Student: How can a nanobody grip a surface where greasy side chains lie among charged ones that prefer water? The target is a DUF1130-containing protein from Flavobacteriaceae: MHPEIFTIGYGNQRIEDIIFKLKRFGVTLLVDVRTTPFSRFNPNFRKVKLELHLMNNDIKYLFLGNELGGRPNDVSCYTDNVVDYDKVIRTEIFQEGINAVKELSTDFNIVLLCAELNPNSCHRKAMIGDYLELMGYRVKHILKDGTILNELF

The starting nanobody is: QVQLVESGGGLVQAGGSLRLSCAASGRTLSTLGYGWFRQAPGKEREFVAAIGRSGSDTYYADSVKGRFTISRDNAKNTVYLQMNSLKPEDTAVYYCAARFTRSGLSQRSVYVYWGQGTQVTVSS

The predicted pose of the binder on its target:
Amino acid sequence: MHPEIFTIGYGNQRIEDIIFKLKRFGVTLLVDVRTTPFSRFNPNFRKVKLELHLMNNDIKYLFLGNELGGRPNDVSCYTDNVVDYDKVIRTEIFQEGINAVKELSTDFNIVLLCAELNPNSCHRKAMIGDYLELMGYRVKHILKDGTILNELF
Amino acid sequence: QVQLVESGGGLVQAGGSLRLSCAASGRTLSTLGYGWFRQAPGKEREFVAAIGRSGSDTYYADSVKGRFTISRDNAKNTVYLQMNSLKPEDTAVYYCAARFTRSGLSQRSVYVYWGQGTQVTVSS
Repeated sequence: MHPEIFTIGYGNQRIEDIIFKLKRFGVTLLVDVRTTPFSRFNPNFRKVKLELHLMNNDIKYLFLGNELGGRPNDVSCYTDNVVDYDKVIRTEIFQEGINAVKELSTDFNIVLLCAELNPNSCHRKAMIGDYLELMGYRVKHILKDGTILNELF
Repeated sequence: QVQLVESGGGLVQAGGSLRLSCAASGRTLSTLGYGWFRQAPGKEREFVAAIGRSGSDTYYADSVKGRFTISRDNAKNTVYLQMNSLKPEDTAVYYCAARFTRSGLSQRSVYVYWGQGTQVTVSS
């Protein structure tokens, strides 16, 4: 039986709203899966500021965007210039990122972070979360209202 | 959980040498990559050296290249930093850190496990 893994997308939320949800779910490690950990319109989610906010709230930060980002550098991961998740999941670099998440889930309560609000439109679910579920992990997508995708309570 | 404990710090005169050790305990230690970072008073924590899980892939900050050598002994679960030709500007708390992946190894944000640090003071 594998630990739970959370995901969250910040969208237009305030950093305080995100931290409140992370603490509510007992998250101890935030894994940033953005290819580019930058936000033009939400500066508190730029890598350096995000790290500081998390540290001040006793949540560790880890960057895995090189391994688990939605826009990989390897052109072989694309079909007709569109990222092809079936190709991405076969790469050694993606598998390194997945192995890191697996190993860390035994030590930490993990959330995977990206920018997109809706998990159904984001690589955090379609590429990473769905893959982890096939491997027997319970993946819980935290929504803007603080509920979990497809959970009634 | 992986724990890292640094030792070997101390006071040394400029031009001298020190060898730092980082004892790792926990699970999956041989599959981790390791790095050394340092932090002087009032400064940001900066990259010093990194070593891959095999021990053959080593990387150094320009400021220490040629003077410092990182190594590992997987049988002892220990990482070393041999520091030669020490300068006053090498004075800092030195931290051992561990990572799972091979990319971004000079960035502190890819390291998840950290030791508490050991003080190195180089007097002129």

Tutor: It has to bury surface without stranding charges. Every structure and binding effect here is computed, with none measured at the bench. Numbering runs sequentially along each chain, without an antibody scheme, and mutations are always in the binder.

Student: What does Q107→D do in CDR3?

Tutor: The glutamine hydrogen-bonds to target K47. Aspartate is predicted to boost binding and joins the baseline. It forms a salt bridge with that lysine, so charge attraction probably helps.

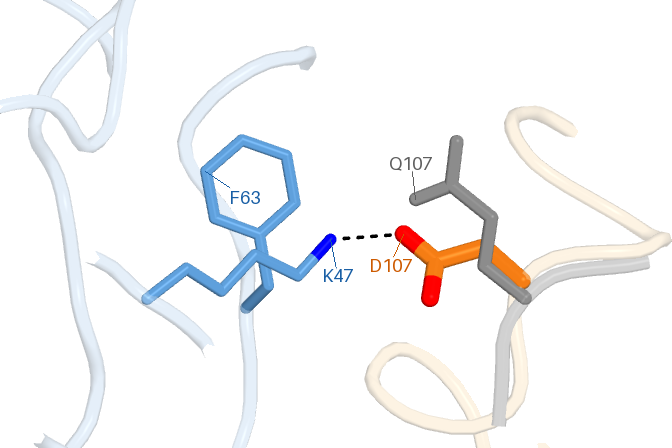
Q107→D near target K47 and F63, with the old side chain gray, the new orange and target residues blue. Dashes in these pictures mark polar contacts in a single prediction; a bond that most other predictions lack is treated as absent in the text.

Student: And F100→L/S103→L/L105→I?

Tutor: F100 rests against target A100, E103 and L104, S103 hydrogen-bonds to target N66 and E67, and L105 has no lasting partner. This mutant comes out ahead in the prediction and becomes the baseline. L100 keeps the same neighbors, L103 meets target N66 and I93, and I105 stays uninvolved. The added nonpolar contact may help, though no mutation is isolated.

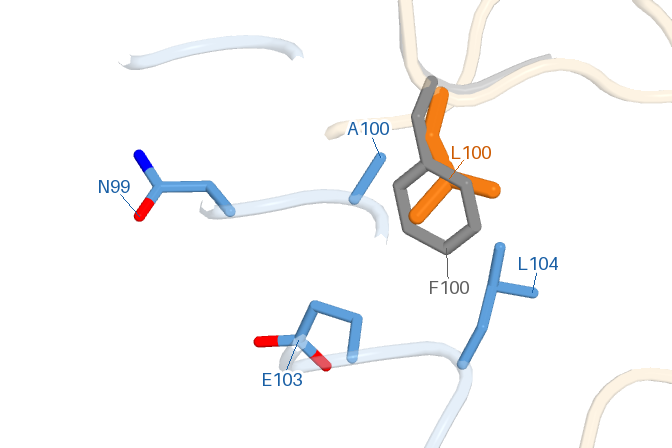
F100→L beside target A100, E103 and L104.

Student: What about S30→I/T31→V/R102→L?

Tutor: Neither CDR1 residue has steady contacts, while R102 pairs with target E92 and E96. The predicted loss is large, so the baseline stands. The nanobody sits differently, with I30 against target E96 and V31 against target L64 and A100. Losing arginine's salt bridges may unmoor it.

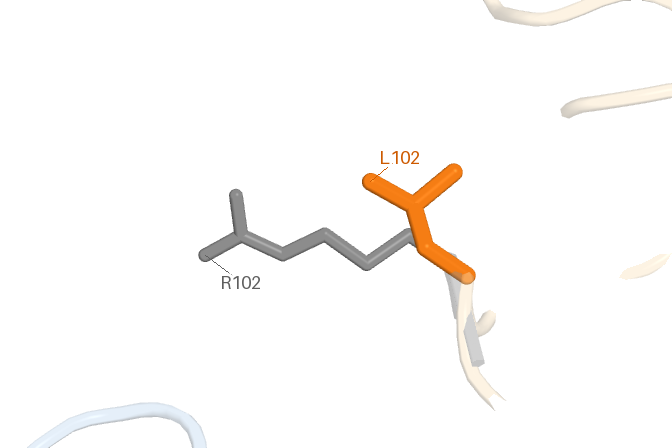
R102→L, with the old binder overlaid on the new pose.

Student: How does R27→A/D107→N/Y113→F fare?

Tutor: R27 forms salt bridges with target E103 and D107, binder D107 pairs with target K47, and Y113 hydrogen-bonds to target D107. The mutant is far inferior by the score. No reliable placement emerges, perhaps because these charges and the hydroxyl vanish together.

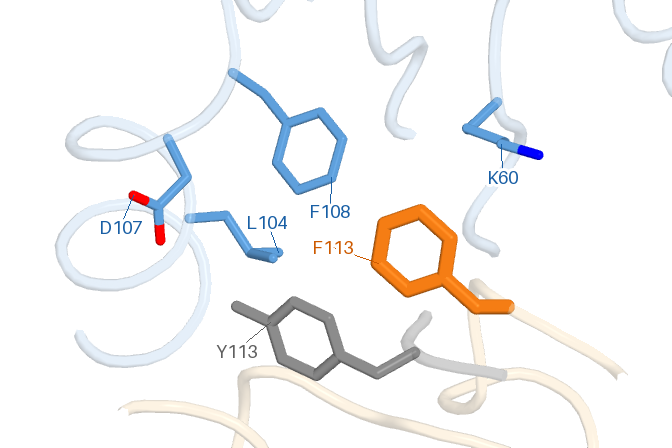
Y113→F near target L104, D107 and F108.

Student: And T101→R/S109→W/V110→I?

Tutor: T101 hydrogen-bonds to target E67, S109 to target K47 and the F63 backbone, and V110 grazes target L62 and F63. This is expected to reduce affinity sharply. R101 gains a salt bridge to target E67, but W109 lacks serine's hydrogen bonds. Added bulk may dislodge the loop.

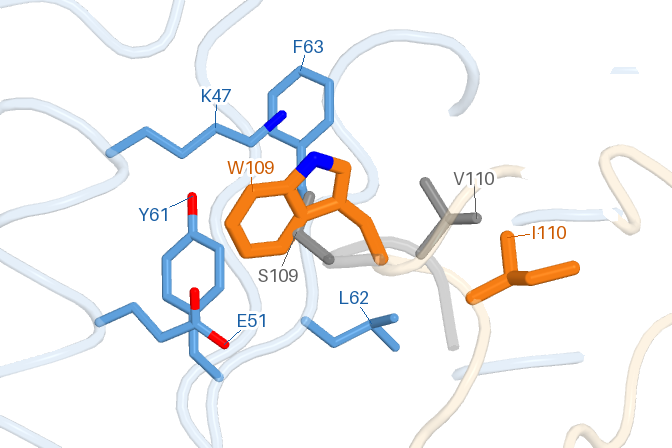
S109→W/V110→I near target K47, E51, Y61 and L62.

Student: What of L100→I/D107→Q/V110→M?

Tutor: L100 lies against target A100, E103 and L104, binder D107 pairs with target K47, and V110 makes only glancing contact. The mutant comes out far behind in the prediction. M110 reaches target F63, but I100 loses target E103 and Q107 offers just a hydrogen bond. The missing charge probably contributes.

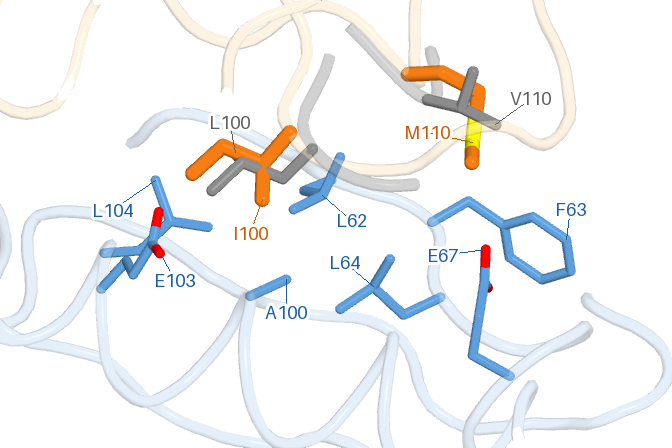
L100→I/V110→M near target F63, A100, E103 and L104.

Student: And T101→Y/G104→H/V110→L?

Tutor: T101 touches target E67 and E96, G104 brushes target N66, and V110 skims target L62 and F63. This is predicted to diminish binding greatly. The binding arrangement becomes uncertain, possibly because larger side chains crowd the loop.

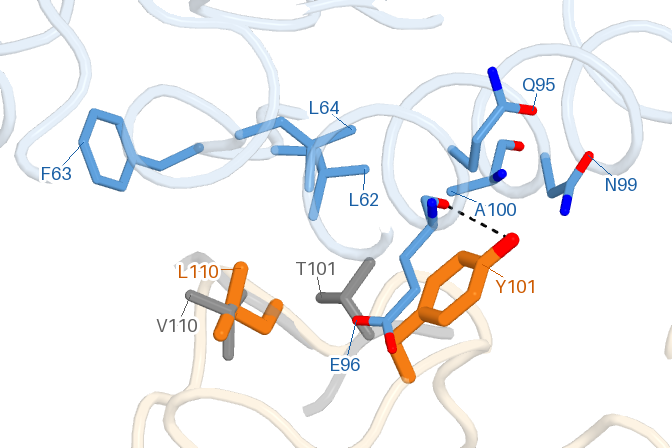
T101→Y/V110→L near target L62, F63, E96 and A100.

Student: What happens with D107→G alone?

Tutor: It removes the partner of target K47, and the predicted loss is large. Glycine makes no lasting contact. With glutamine also trailing aspartate, the salt bridge looks valuable, although added flexibility could matter too.

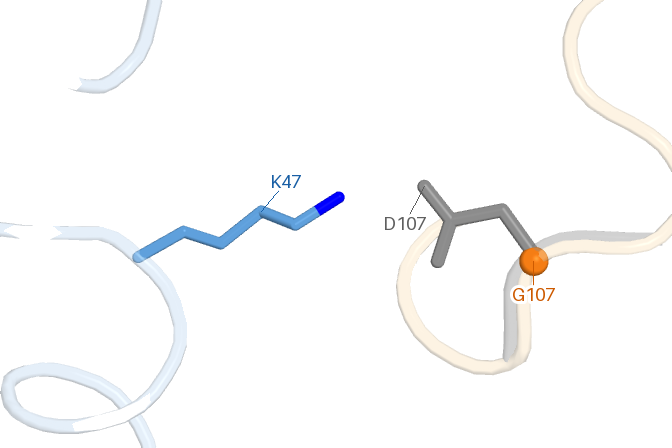
D107→G beside target K47.

Student: And R102→L/L103→S/R108→K?

Tutor: R102 pairs with target E92 and E96, L103 touches target N66 and I93, and R108 pairs with target E51. The mutant is inferior by the score. S103 recovers its hydrogen bonds and binder R53 reaches target E96, but L102 and K108 scarcely make contact. The lost salt bridges probably outweigh those gains.

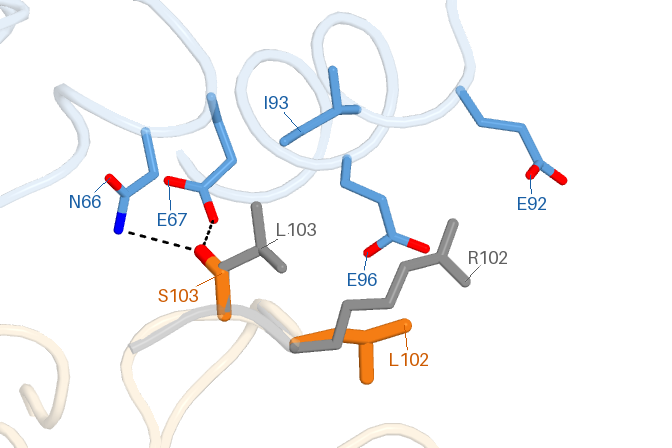
R102→L/L103→S near target N66, E67, E92 and E96.

Student: What about L100→N?

Tutor: Leucine covers target A100, E103 and L104. Asparagine is expected to reduce affinity substantially. It hydrogen-bonds to target E103, while binder R27 loses its salt bridge there. A polar amide probably suits the neighboring alanine and leucine poorly.

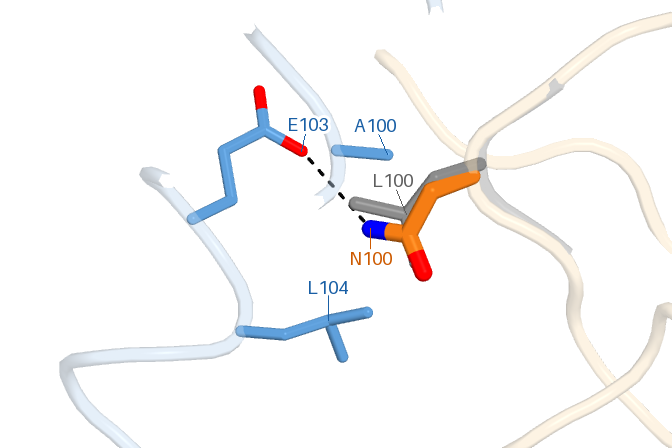
L100→N beside target A100, E103 and L104.

Student: And T101→N/L103→Y/Y111→F?

Tutor: T101 hydrogen-bonds to target E67, L103 leans on target N66 and I93, and Y111 grazes target L62. This comes out far behind in the prediction. Without a dependable placement, contacts cannot explain why.

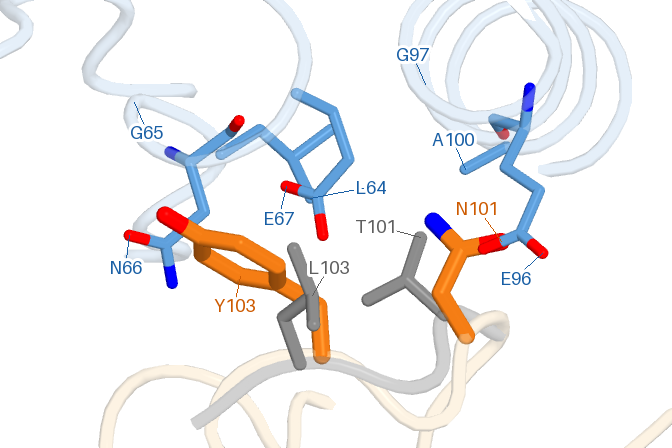
T101→N/L103→Y overlaid on the earlier design's pose, near target N66, E67 and E96.

Student: How about S30→I/L32→K/V112→I?

Tutor: S30 and L32 lack steady contacts, while V112 nestles among target L29, L62, L104 and F108. This mutant is expected to enhance affinity and becomes the baseline. I112 keeps those neighbors, I30 meets target E103, and K32 lies against target E96, although binder R27, L100 and Y113 shed some contacts. Broader CDR1 contact or fuller packing could explain the gain.

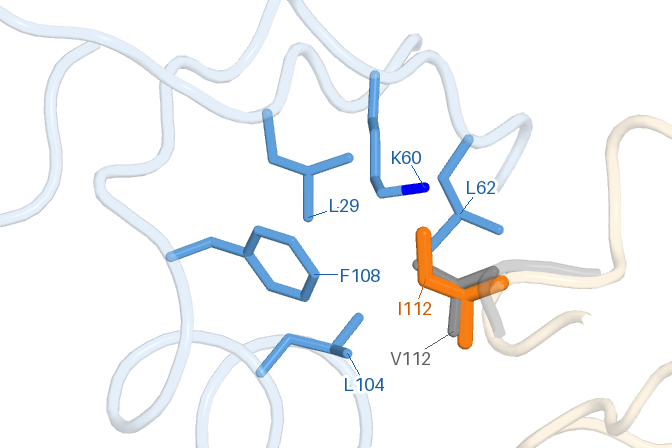
V112→I among target L29, L62, L104 and F108.

Student: And R102→Y/L103→R/I112→M?

Tutor: R102 pairs with target E92 and E96, L103 touches target N66 and I93, and I112 occupies that nonpolar patch. The result is a predicted loss. R103 and M112 keep the same neighbors, but Y102 merely rests against target E96, suggesting again that arginine's salt bridges matter.

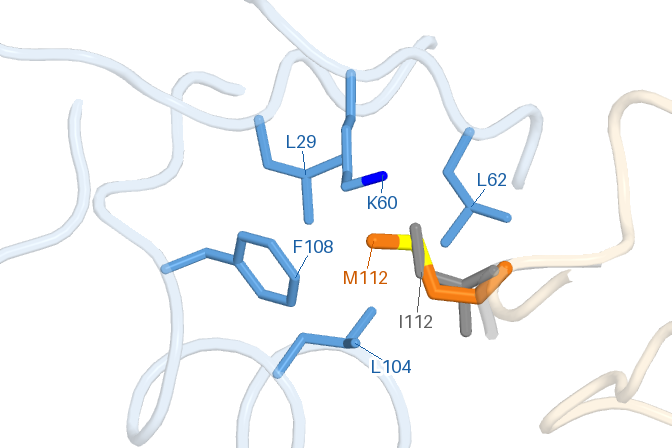
I112→M among target L29, L62, L104 and F108.

Student: What does S56→G do in CDR2?

Tutor: Serine has no steady target partner. Predicted binding is essentially unchanged, and the baseline keeps serine. Glycine finds no partner either, which probably explains the tie.

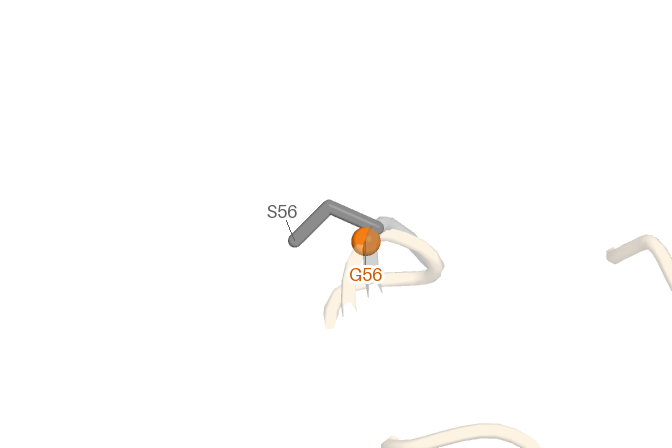
S56→G, with no target residue near enough to draw.

Student: And T101→I/D107→E/S109→R?

Tutor: T101 touches target E67, binder D107 and S109 engage target K47, and S109 also bonds to the target F63 backbone. The mutant is far inferior by the score. The nanobody shifts: I101 meets target L62, A100 and L104, R109 pairs with target E67, and E107 misses the lysine. Keeping a charge seems insufficient when the geometry changes.

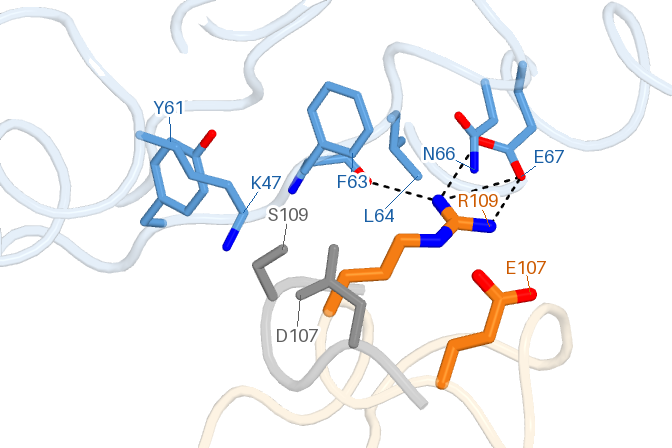
D107→E/S109→R near target K47, F63, N66 and E67.

Student: What about L100→Y/R108→N/Y113→A?

Tutor: L100 touches target A100 and L104, R108 pairs with target E51, and Y113 contacts target L104 and D107. This is predicted to diminish binding. Y100 retains leucine's neighbors, whereas N108 and A113 lose their partners, the likelier cause.

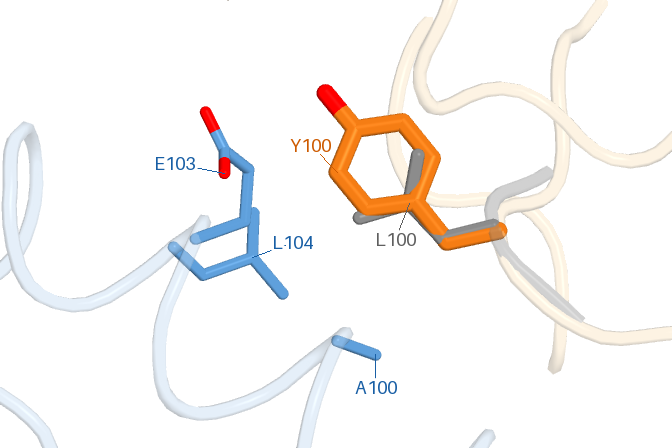
L100→Y beside target A100, E103 and L104.

Student: Which design leads overall?

Tutor: The one carrying S30→I/L32→K/F100→L/S103→L/L105→I/Q107→D/V112→I. It comes out far ahead of the start in the prediction, with a confidently modelled interface: QVQLVESGGGLVQAGGSLRLSCAASGRTLITKGYGWFRQAPGKEREFVAAIGRSGSDTYYADSVKGRFTISRDNAKNTVYLQMNSLKPEDTAVYYCAARLTRLGISDRSVYIYWGQGTQVTVSS

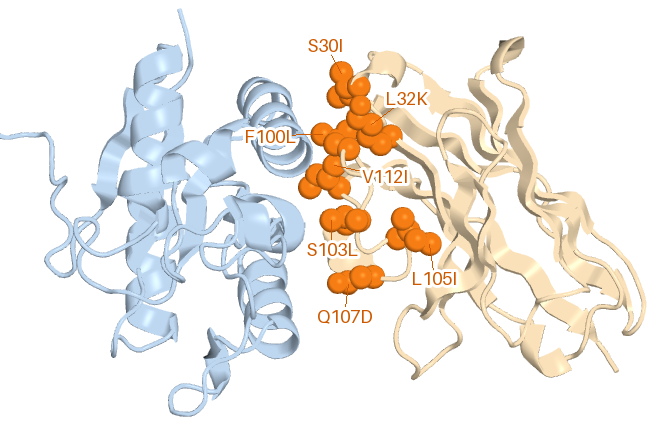
The final complex, with the target pale blue, the binder pale orange and side chains that differ from the start as orange spheres.

Student: So what does this target want from a binder?

Tutor: The predictions favor nonpolar packing surrounded by matched charges, mostly supplied by CDR3. Binder L100 covers target A100 and L104, while binder I112 fits against target L29, L62, L104 and F108. Around them, binder D107 pairs with target K47, R102 with target E92 and E96, R108 with target E51, and R27 with target E103.

Single mutations support aspartate at binder position 107, and leucine over asparagine at 100. Other preferences are inferred from combined mutations: keep those arginines, small T101 and S109, and hydrogen-bonding Y113, with L103, I30 and K32 extending the binder's contact. The predictions argue against removing paired charges, placing a polar amide at 100, or loading positions 101 and 109 with bulk.